# A nanobody against a bacterial ASCH domain protein

A tryptophan on a loop, flanked by acidic residues and leucines, is the most distinctive feature of this site on a bacterial ASCH domain-containing protein. The binder is a nanobody. All structures and binding outcomes here come from computation, not from measurement.

Target sequence: MPQFNFKKQFAPAVESGKKRQTIRAKRKDGRNPHVGDTLYLFVGLRTKGCRRLGEAICKEVHQITIDYTGINVDGEWLLTVAKNELARADGFNDYYEMKDFFRKEHGLPFEGLLYKW

Starting nanobody: QVKLEESGGGLVQAGRSLRLSCAASEHLSRLKSMGWFRQAPGKERESVAVIVNSGGRTSYADSVKGRFTISRDNAKKTLYLQMNSLKPEDTAVYYCAAKSRENLFQASWGQGTQVTVSS

Predicted structure:
Amino acid sequence: MPQFNFKKQFAPAVESGKKRQTIRAKRKDGRNPHVGDTLYLFVGLRTKGCRRLGEAICKEVHQITIDYTGINVDGEWLLTVAKNELARADGFNDYYEMKDFFRKEHGLPFEGLLYKW
Amino acid sequence: QVKLEESGGGLVQAGRSLRLSCAASEHLSRLKSMGWFRQAPGKERESVAVIVNSGGRTSYADSVKGRFTISRDNAKKTLYLQMNSLKPEDTAVYYCAAKSRENLFQASWGQGTQVTVSS
Repeated sequence: MPQFNFKKQFAPAVESGKKRQTIRAKRKDGRNPHVGDTLYLFVGLRTKGCRRLGEAICKEVHQITIDYTGINVDGEWLLTVAKNELARADGFNDYYEMKDFFRKEHGLPFEGLLYKW
Repeated sequence: QVKLEESGGGLVQAGRSLRLSCAASEHLSRLKSMGWFRQAPGKERESVAVIVNSGGRTSYADSVKGRFTISRDNAKKTLYLQMNSLKPEDTAVYYCAAKSRENLFQASWGQGTQVTVSS
């Protein structure tokens, strides 16, 4: 049962449906969510403040890298407009805010999966 | 894995032009995307211009938009970067990169070509 925990800053957008995607590292066991899976969305997971934000059906799963060269989805570097659109869909103001977030939280290069619901 | 080799770098005066070339070991249609990247001393490598194989759509860093043009010649298996109205701030090592359909996570990189723009 795929559970996605969100930082507080993203919870309102996830709950309202404005944020309908997330980017996650691949699991070490290779058991990543697939298209068609029900995704369970939380804030504060494994804390007393745990709150369910909702559920959704996974509609898309893409390979994604974020690094010093930009954003690459399924082997294609995103164009300038598409980078900013992806960043806004992920809950950021623009690509540079998103890049800085991933650099601080995960380090660059980052390799993972982009889920959309 | 595609091999990439850049050429065309050098020392030029501000306001002048250079054209960079990137020779690929395979037909460009077999690549998902290609791009030009640059790294100035003490700075992170940054994207300069990218081209998507599907449809040939291009994108440019704001700092070079209107001055630089990415293009390709499939018959010659070559990617180009036309750099006009060069500024000292464009001084960097320029790299060509490509992603193949076979490995979506790992890019192939050239060894780079130095561009130095004097005032």

Residues are numbered sequentially along each chain, not by an antibody scheme. The tryptophan is the target's Trp77, and the starting binder meets it with Ser33, Phe37, Val50, Ala97, Lys99 and Ala107. In the binder's CDR3 loop, Leu104 rests on the target's Asp74 and Gly75, while Phe105 lies against its Lys26, Gln63, Thr65 and Glu111.

Every mutation is in the binder. Each round starts from, and is compared with, the best design so far, called the reference.

Round 1. Lysine 99 to arginine and alanine 107 to aspartate together increase predicted affinity. Arg99 keeps the lysine's packing on the target's Asn72, Gly75 and Trp77 but loses its hydrogen bond to Thr65. Asp107 gives up contact with Trp77 and sits near the like-charged target Asp67. Neither looks helpful locally, so the gain may come from a new salt bridge between binder Arg57 and target Glu76. Both mutations enter the reference.

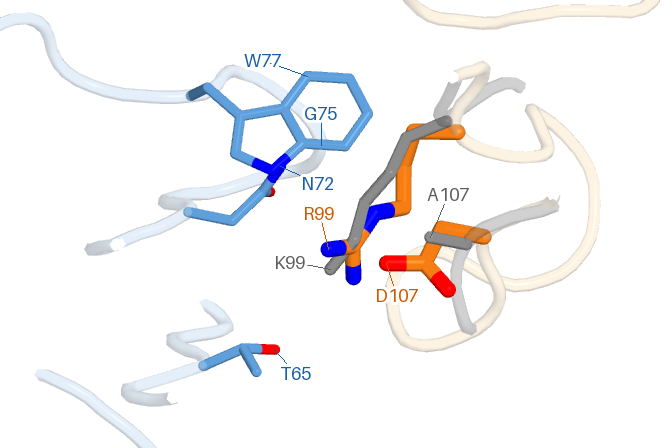
Lysine 99 to arginine and alanine 107 to aspartate near target Thr65, Asn72, Gly75 and Trp77, with old side chains gray, new ones orange and target residues blue. Throughout, dashed lines are the polar contacts of just the one model drawn; a bond that most other predictions lack is treated as absent in the text.

Round 2. With serine 59 to tyrosine, leucine 104 to phenylalanine and aspartate 107 to histidine, predicted affinity decreases sharply. No reliable binding arrangement emerges. In the reference, Ser59 touches the target's Leu79, and Leu104 fits against its Gln63, Asp74 and Gly75. Rings may be too bulky there, outweighing any relief of charge repulsion at 107.

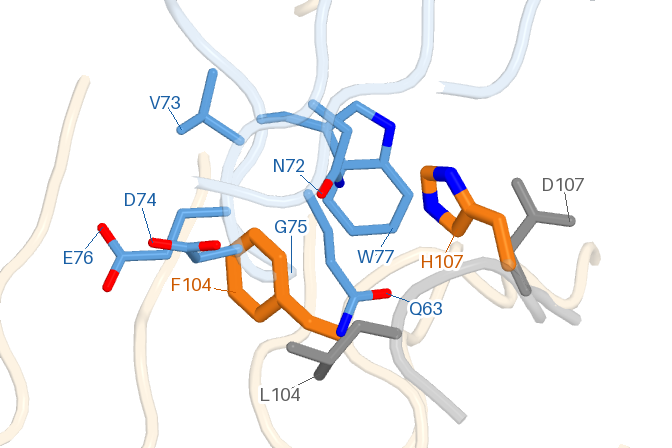
Leucine 104 to phenylalanine and aspartate 107 to histidine, overlaid on the reference pose near target Gln63, Asp74 and Trp77.

Round 3. Alanine 97 to serine plus leucine 104 to isoleucine is computed to be very unfavorable, and the binder cannot be placed with confidence. Serine adds a polar group where Ala97 meets the target's Trp77. Isoleucine branches closer to the backbone than leucine, so even at equal size it may fit differently against target Asp74 and Gly75.

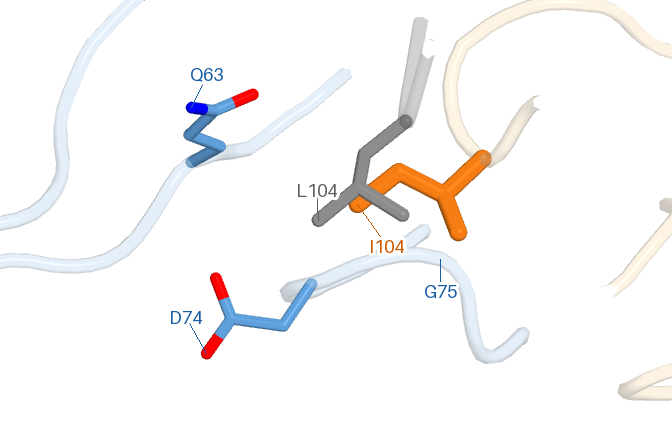
Leucine 104 to isoleucine beside target Gln63, Asp74 and Gly75.

Round 4. Lysine 32 to glycine, serine 59 to phenylalanine and alanine 97 to glycine give what is expected to be a much weaker binder. Its position is uncertain. The glycines remove side chains that rest on the target's Gly75 and Trp77 and may loosen the loops, while phenylalanine adds bulk beside target Leu79.

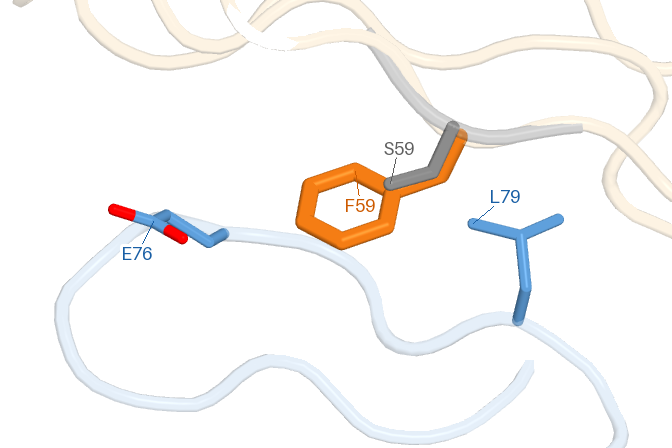
Serine 59 to phenylalanine, overlaid on the reference pose near target Glu76 and Leu79.

Round 5. Arginine 99 to tyrosine with phenylalanine 105 to tyrosine greatly decreases predicted affinity, leaving no trustworthy model of the complex. The first replaces a flexible, charged chain lying along the target's Asn72, Gly75 and Trp77 with a rigid ring. The second only adds a hydroxyl near target Lys26, Gln63 and Glu111, making position 99 the likelier cause.

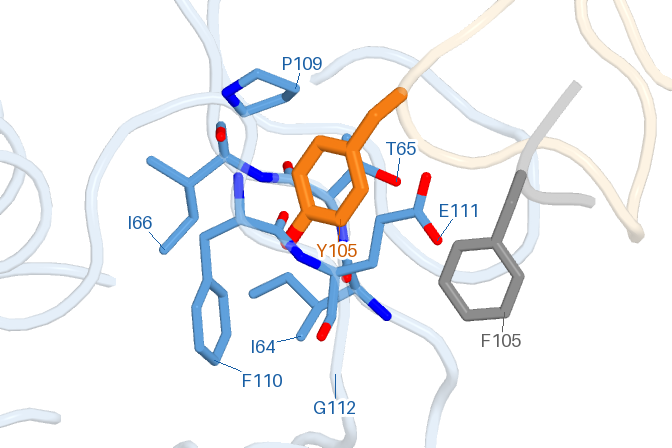
Phenylalanine 105 to tyrosine, overlaid on the reference pose near target Thr65, Glu111 and Gly112.

Round 6. The combination of serine 33 to asparagine, valine 52 to leucine and leucine 104 to phenylalanine is computed to be strongly unfavorable. Docking becomes uncertain. All three enlarge an interface residue: Ser33 hydrogen-bonds to the target's Gly75 backbone, Val52 touches its Glu76, and Leu104 touches its Asp74. Crowding along this loop is a plausible explanation.

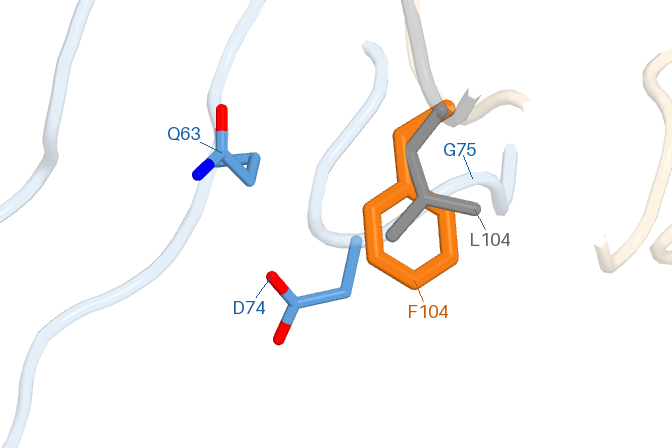
Leucine 104 to phenylalanine beside target Gln63, Asp74 and Gly75.

Round 7. Serine 54 to glutamate with phenylalanine 105 to tyrosine is expected to make a stronger binder. Tyr105 keeps the ring's contacts with the target's Lys26, Gln63 and Glu111, adds Thr65 and Gly112, and hydrogen-bonds to the Gly112 backbone. Binder Arg99 also gains a hydrogen bond to Thr65. Position 54 makes no lasting contact before or after, so the tyrosine, which can both pack and hydrogen-bond, is the likelier contributor, though it is not tested alone. Both mutations carry forward.

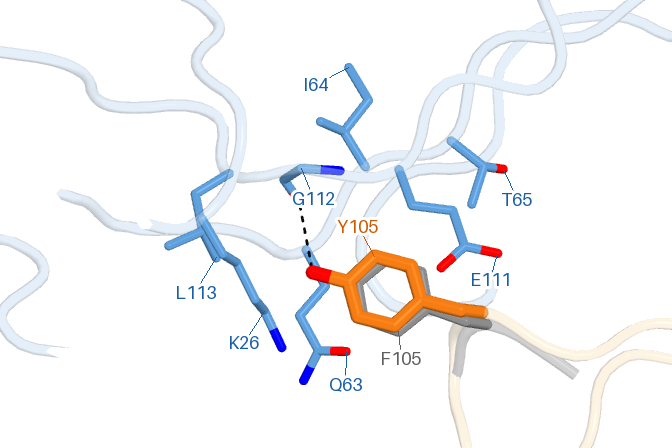
Phenylalanine 105 to tyrosine among target Lys26, Gln63, Thr65, Glu111 and Gly112.

Round 8. After leucine 31 to phenylalanine, serine 100 to phenylalanine and glutamine 106 to lysine, predicted affinity increases. None of these positions touches the target consistently in either design. Binder Asp107 now packs on target Trp77, which may reflect a small shift in CDR3, but the contacts do not really explain the gain. This variant becomes the reference.

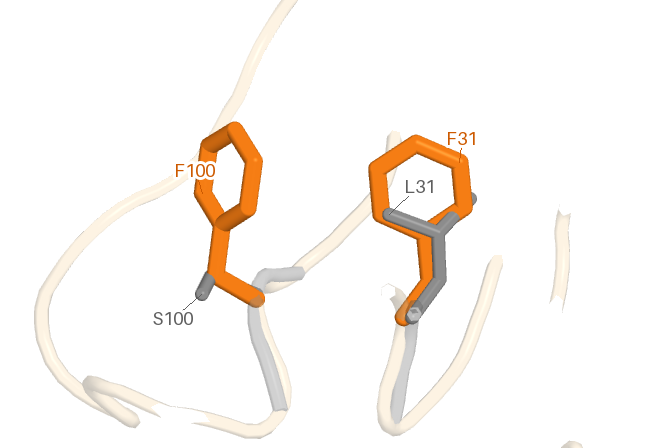
Leucine 31 to phenylalanine and serine 100 to phenylalanine, with no target residue close enough to draw.

Round 9. Lysine 32 to arginine, alanine 97 to tyrosine and aspartate 107 to histidine are computed to be highly unfavorable together. No dependable pose is found. Arginine preserves the charge beside the target's Gly75, but the other mutations put rings at two positions that already touch target Trp77, where there may be little room.

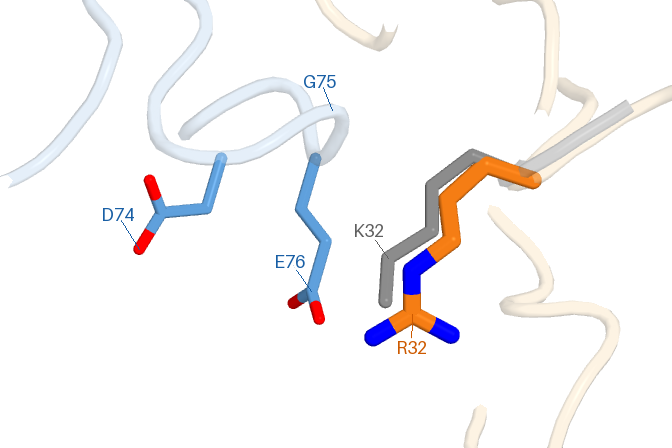
Lysine 32 to arginine, overlaid on the reference pose near target Asp74, Gly75 and Glu76.

Round 10. Valine 50 to proline, leucine 104 to methionine and aspartate 107 to asparagine bring a large decrease in predicted affinity. The binding mode is unresolved. Val50 only grazes the target's Trp77 and Leu79, but proline could distort its strand. Methionine reshapes the contact with target Gln63 and Asp74, and any benefit from neutralizing position 107 is hidden.

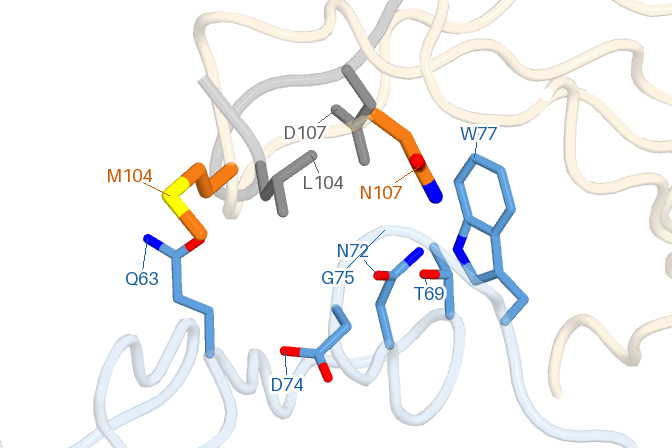
Leucine 104 to methionine and aspartate 107 to asparagine, overlaid on the reference pose near target Gln63, Asp74 and Trp77.

Round 11. A variant with serine 33 to glutamine and alanine 98 to phenylalanine is expected to be a far weaker binder. It has no convincing placement. Glutamine may be too long to reproduce serine's hydrogen bond to the target's Gly75 backbone. Ala98 only brushes target Trp77, and a ring there could disturb the base of CDR3.

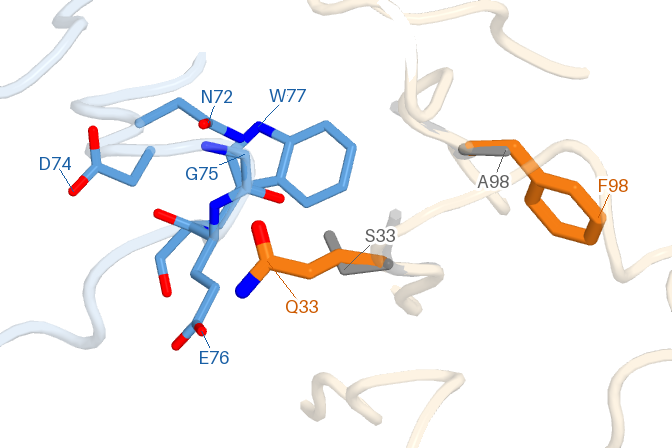
Serine 33 to glutamine and alanine 98 to phenylalanine, overlaid on the reference pose near target Gly75 and Trp77.

Round 12. When valine 52 to histidine accompanies arginine 99 to glutamine, predicted affinity decreases steeply. The complex cannot be modelled reliably. Histidine is larger than the valine resting on the target's Glu76. Glutamine is neutral and shorter than arginine, and may fail to reach target Thr65 while also covering Trp77.

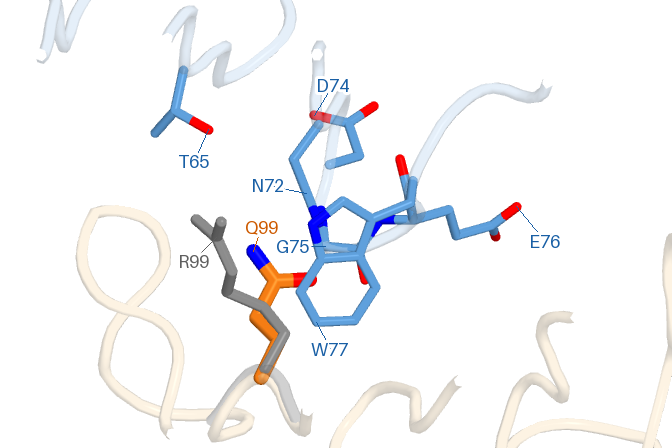
Arginine 99 to glutamine, overlaid on the reference pose near target Thr65, Asn72 and Trp77.

Round 13. Serine 33 to alanine with tyrosine 105 to asparagine is computed to be very unfavorable, with no secure pose. The pair alters both residues that hydrogen-bond to the target's backbone, at Gly75 and Gly112. Alanine has no hydroxyl, and asparagine probably cannot cover the surface that the tyrosine ring does.

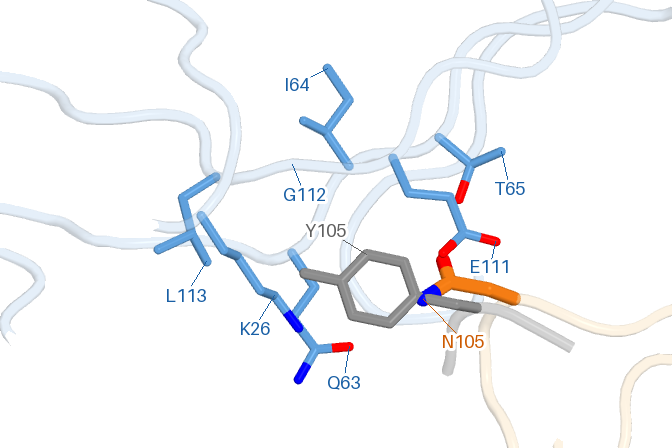
Tyrosine 105 to asparagine among target Lys26, Gln63, Glu111 and Gly112.

Round 14. Arginine 99 to lysine, tyrosine 105 to arginine and lysine 106 to glutamine markedly decrease predicted affinity. Arg105 forms a salt bridge with the target's Glu111, but approaches its positive Lys26 and loses Gln63, Thr65 and Gly112. Lys99 keeps arginine's packing without the hydrogen bond to Thr65, and binder Asp107 leaves Trp77. Position 106 stays out of contact. A salt bridge appears to be a poor trade for these losses.

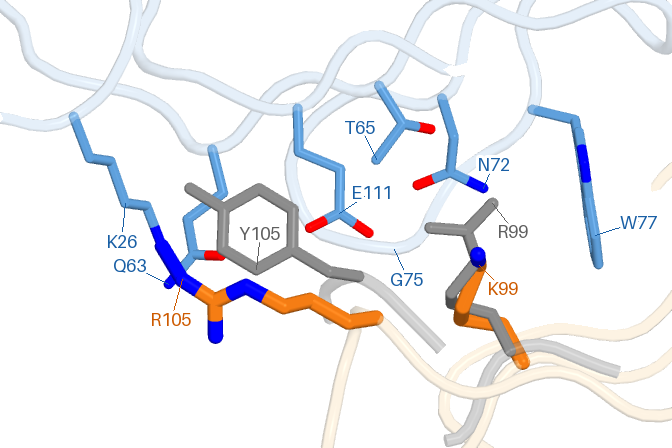
Tyrosine 105 to arginine and arginine 99 to lysine near target Lys26, Thr65, Trp77 and Glu111.

Round 15. Arginine 30 to serine, phenylalanine 31 to leucine and aspartate 107 to alanine are expected to yield a much weaker binder. Its placement is doubtful. Positions 30 and 31 have no stable target contact in the reference, and alanine at 107 touches target Trp77 in the starting design without any charge repulsion. The contacts leave this loss unexplained.

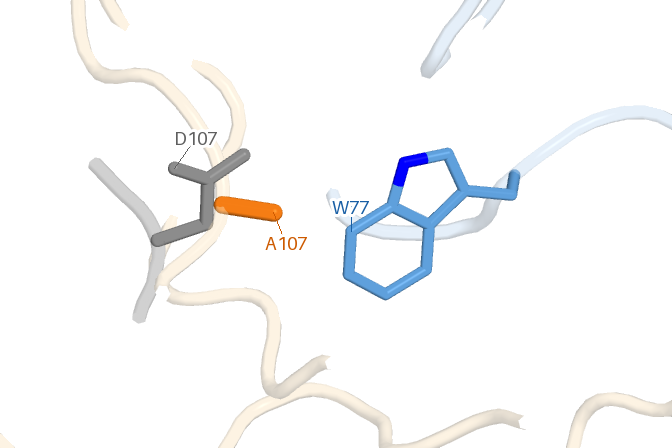
Aspartate 107 to alanine, overlaid on the reference pose beside target Trp77.

Round 16. With arginine 99 to tyrosine and leucine 104 to methionine, predicted affinity decreases heavily and no clear pose remains. The mutations disturb contacts with the target's Thr65 and Trp77, and with its Gln63 and Asp74, respectively. Tyr99 also appears in round 5, whereas its partner there, Tyr105, is accepted in round 7, which adds to the suspicion against a ring at 99.

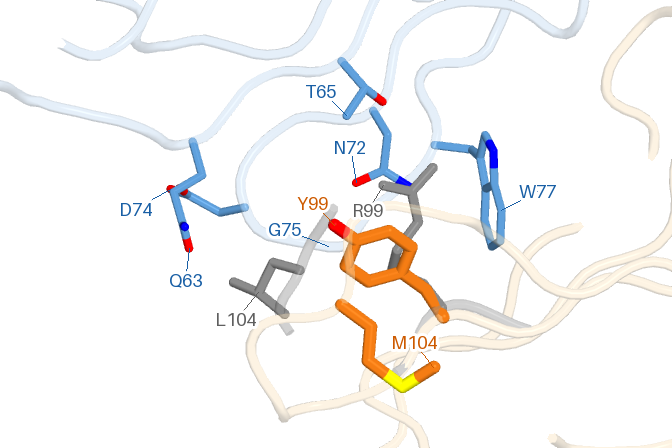
Arginine 99 to tyrosine and leucine 104 to methionine, overlaid on the reference pose near target Gln63, Thr65, Asp74 and Trp77.

Round 17. Serine 33 to glycine together with arginine 57 to proline is computed to be strongly unfavorable. Gly33 only skims the target's Gly75 and Trp77, with no hydrogen bond. Pro57 loses the salt bridge to target Glu76 and makes no regular contact in its place. Losing these polar links to the same loop probably accounts for the result.

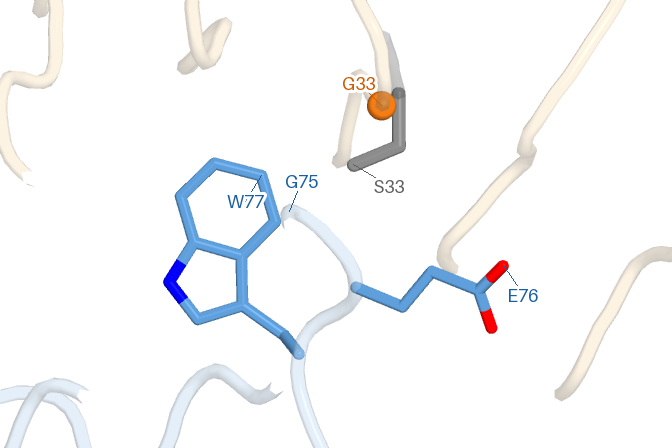
Serine 33 to glycine beside target Gly75, Glu76 and Trp77.

Round 18. Serine 33 to proline and arginine 99 to serine produce what is expected to be a far weaker binder. It docks differently: Pro33 rests on the target's Leu79 instead of bonding to Gly75, and Ser99 hydrogen-bonds to Thr80, giving up Thr65, Asn72, Gly75 and Trp77. The original pair probably helps hold the binder in register.

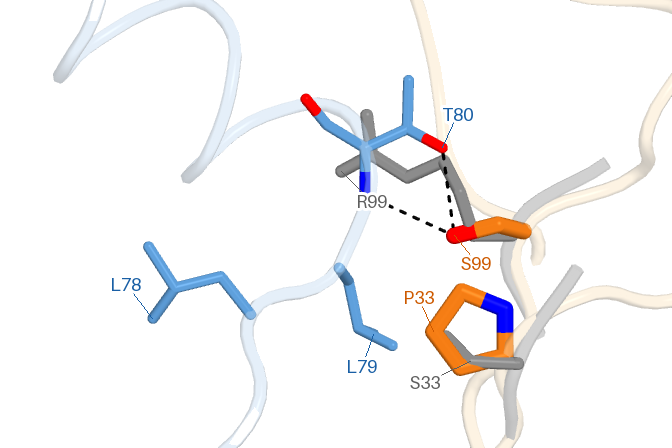
Arginine 99 to serine and serine 33 to proline near target Leu78, Leu79 and Thr80, with the old binder laid onto the new pose.

Round 19. For lysine 32 to tyrosine, serine 59 to tyrosine and arginine 99 to asparagine, the decrease in predicted affinity is large. No arrangement is modelled with confidence. The tyrosines add bulk near the target's Gly75 and Leu79, and asparagine is probably too short to span target Thr65 and Trp77.

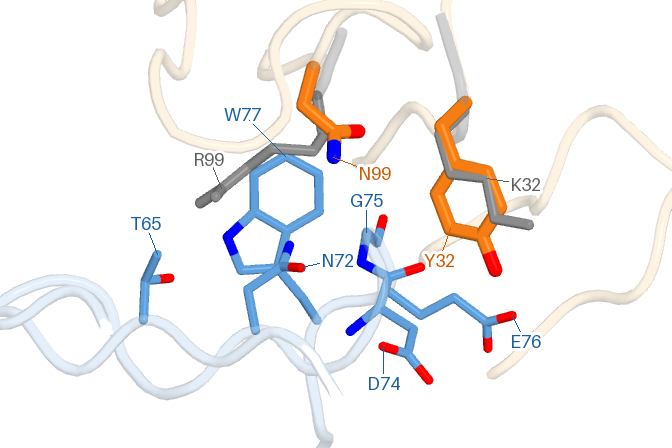
Arginine 99 to asparagine and lysine 32 to tyrosine, overlaid on the reference pose near target Thr65, Gly75 and Trp77.

The best design overall is the one from round 8, carrying Phe31, Glu54, Arg99, Phe100, Tyr105, Lys106 and Asp107. It is expected to be a much stronger binder than the starting nanobody, and its interface is modelled with confidence.

Final nanobody: QVKLEESGGGLVQAGRSLRLSCAASEHLSRFKSMGWFRQAPGKERESVAVIVNEGGRTSYADSVKGRFTISRDNAKKTLYLQMNSLKPEDTAVYYCAARFRENLYKDSWGQGTQVTVSS

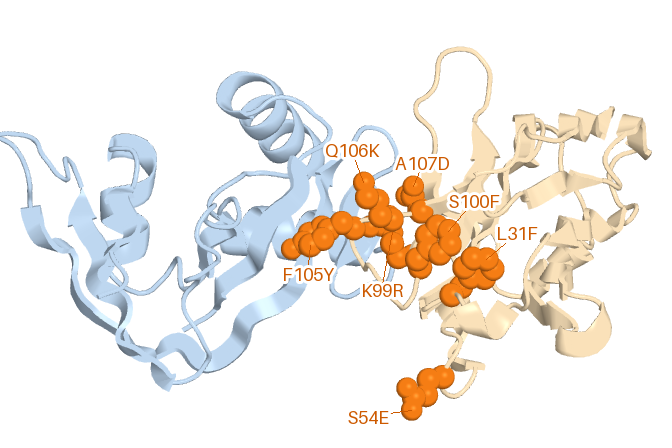
The final complex, with the target pale blue, the binder pale orange and side chains that differ from the start as orange spheres.

What does this target want? Since mutations always come in groups, preferences at single positions are inferences. The predictions favor enclosing the target's Trp77 with binder Phe37, a small Ala97 and a long, positive Arg99 that also reaches Thr65. Along the same target loop, they favor Ser33 bonding to the Gly75 backbone, Lys32 and a compact Val52 packing alongside, and Arg57 pairing with Glu76. On the neighboring strands, they favor leucine at binder position 104 and tyrosine at 105, whose ring packs broadly while the residue bonds to the target's Gly112 backbone. In the binder's framework, Glu44 pairs with the target's Lys99, and Trp109 rests on its Thr69.

The predictions argue against added bulk at binder positions 33, 52, 59 and 97, short or aromatic residues at 99, substitutes for Leu104, and loss of the ring at 105. They tolerate binder Asp107 near target Asp67, so a charge pairing that looks poor, like a salt bridge that looks attractive, has to be judged with the packing around it.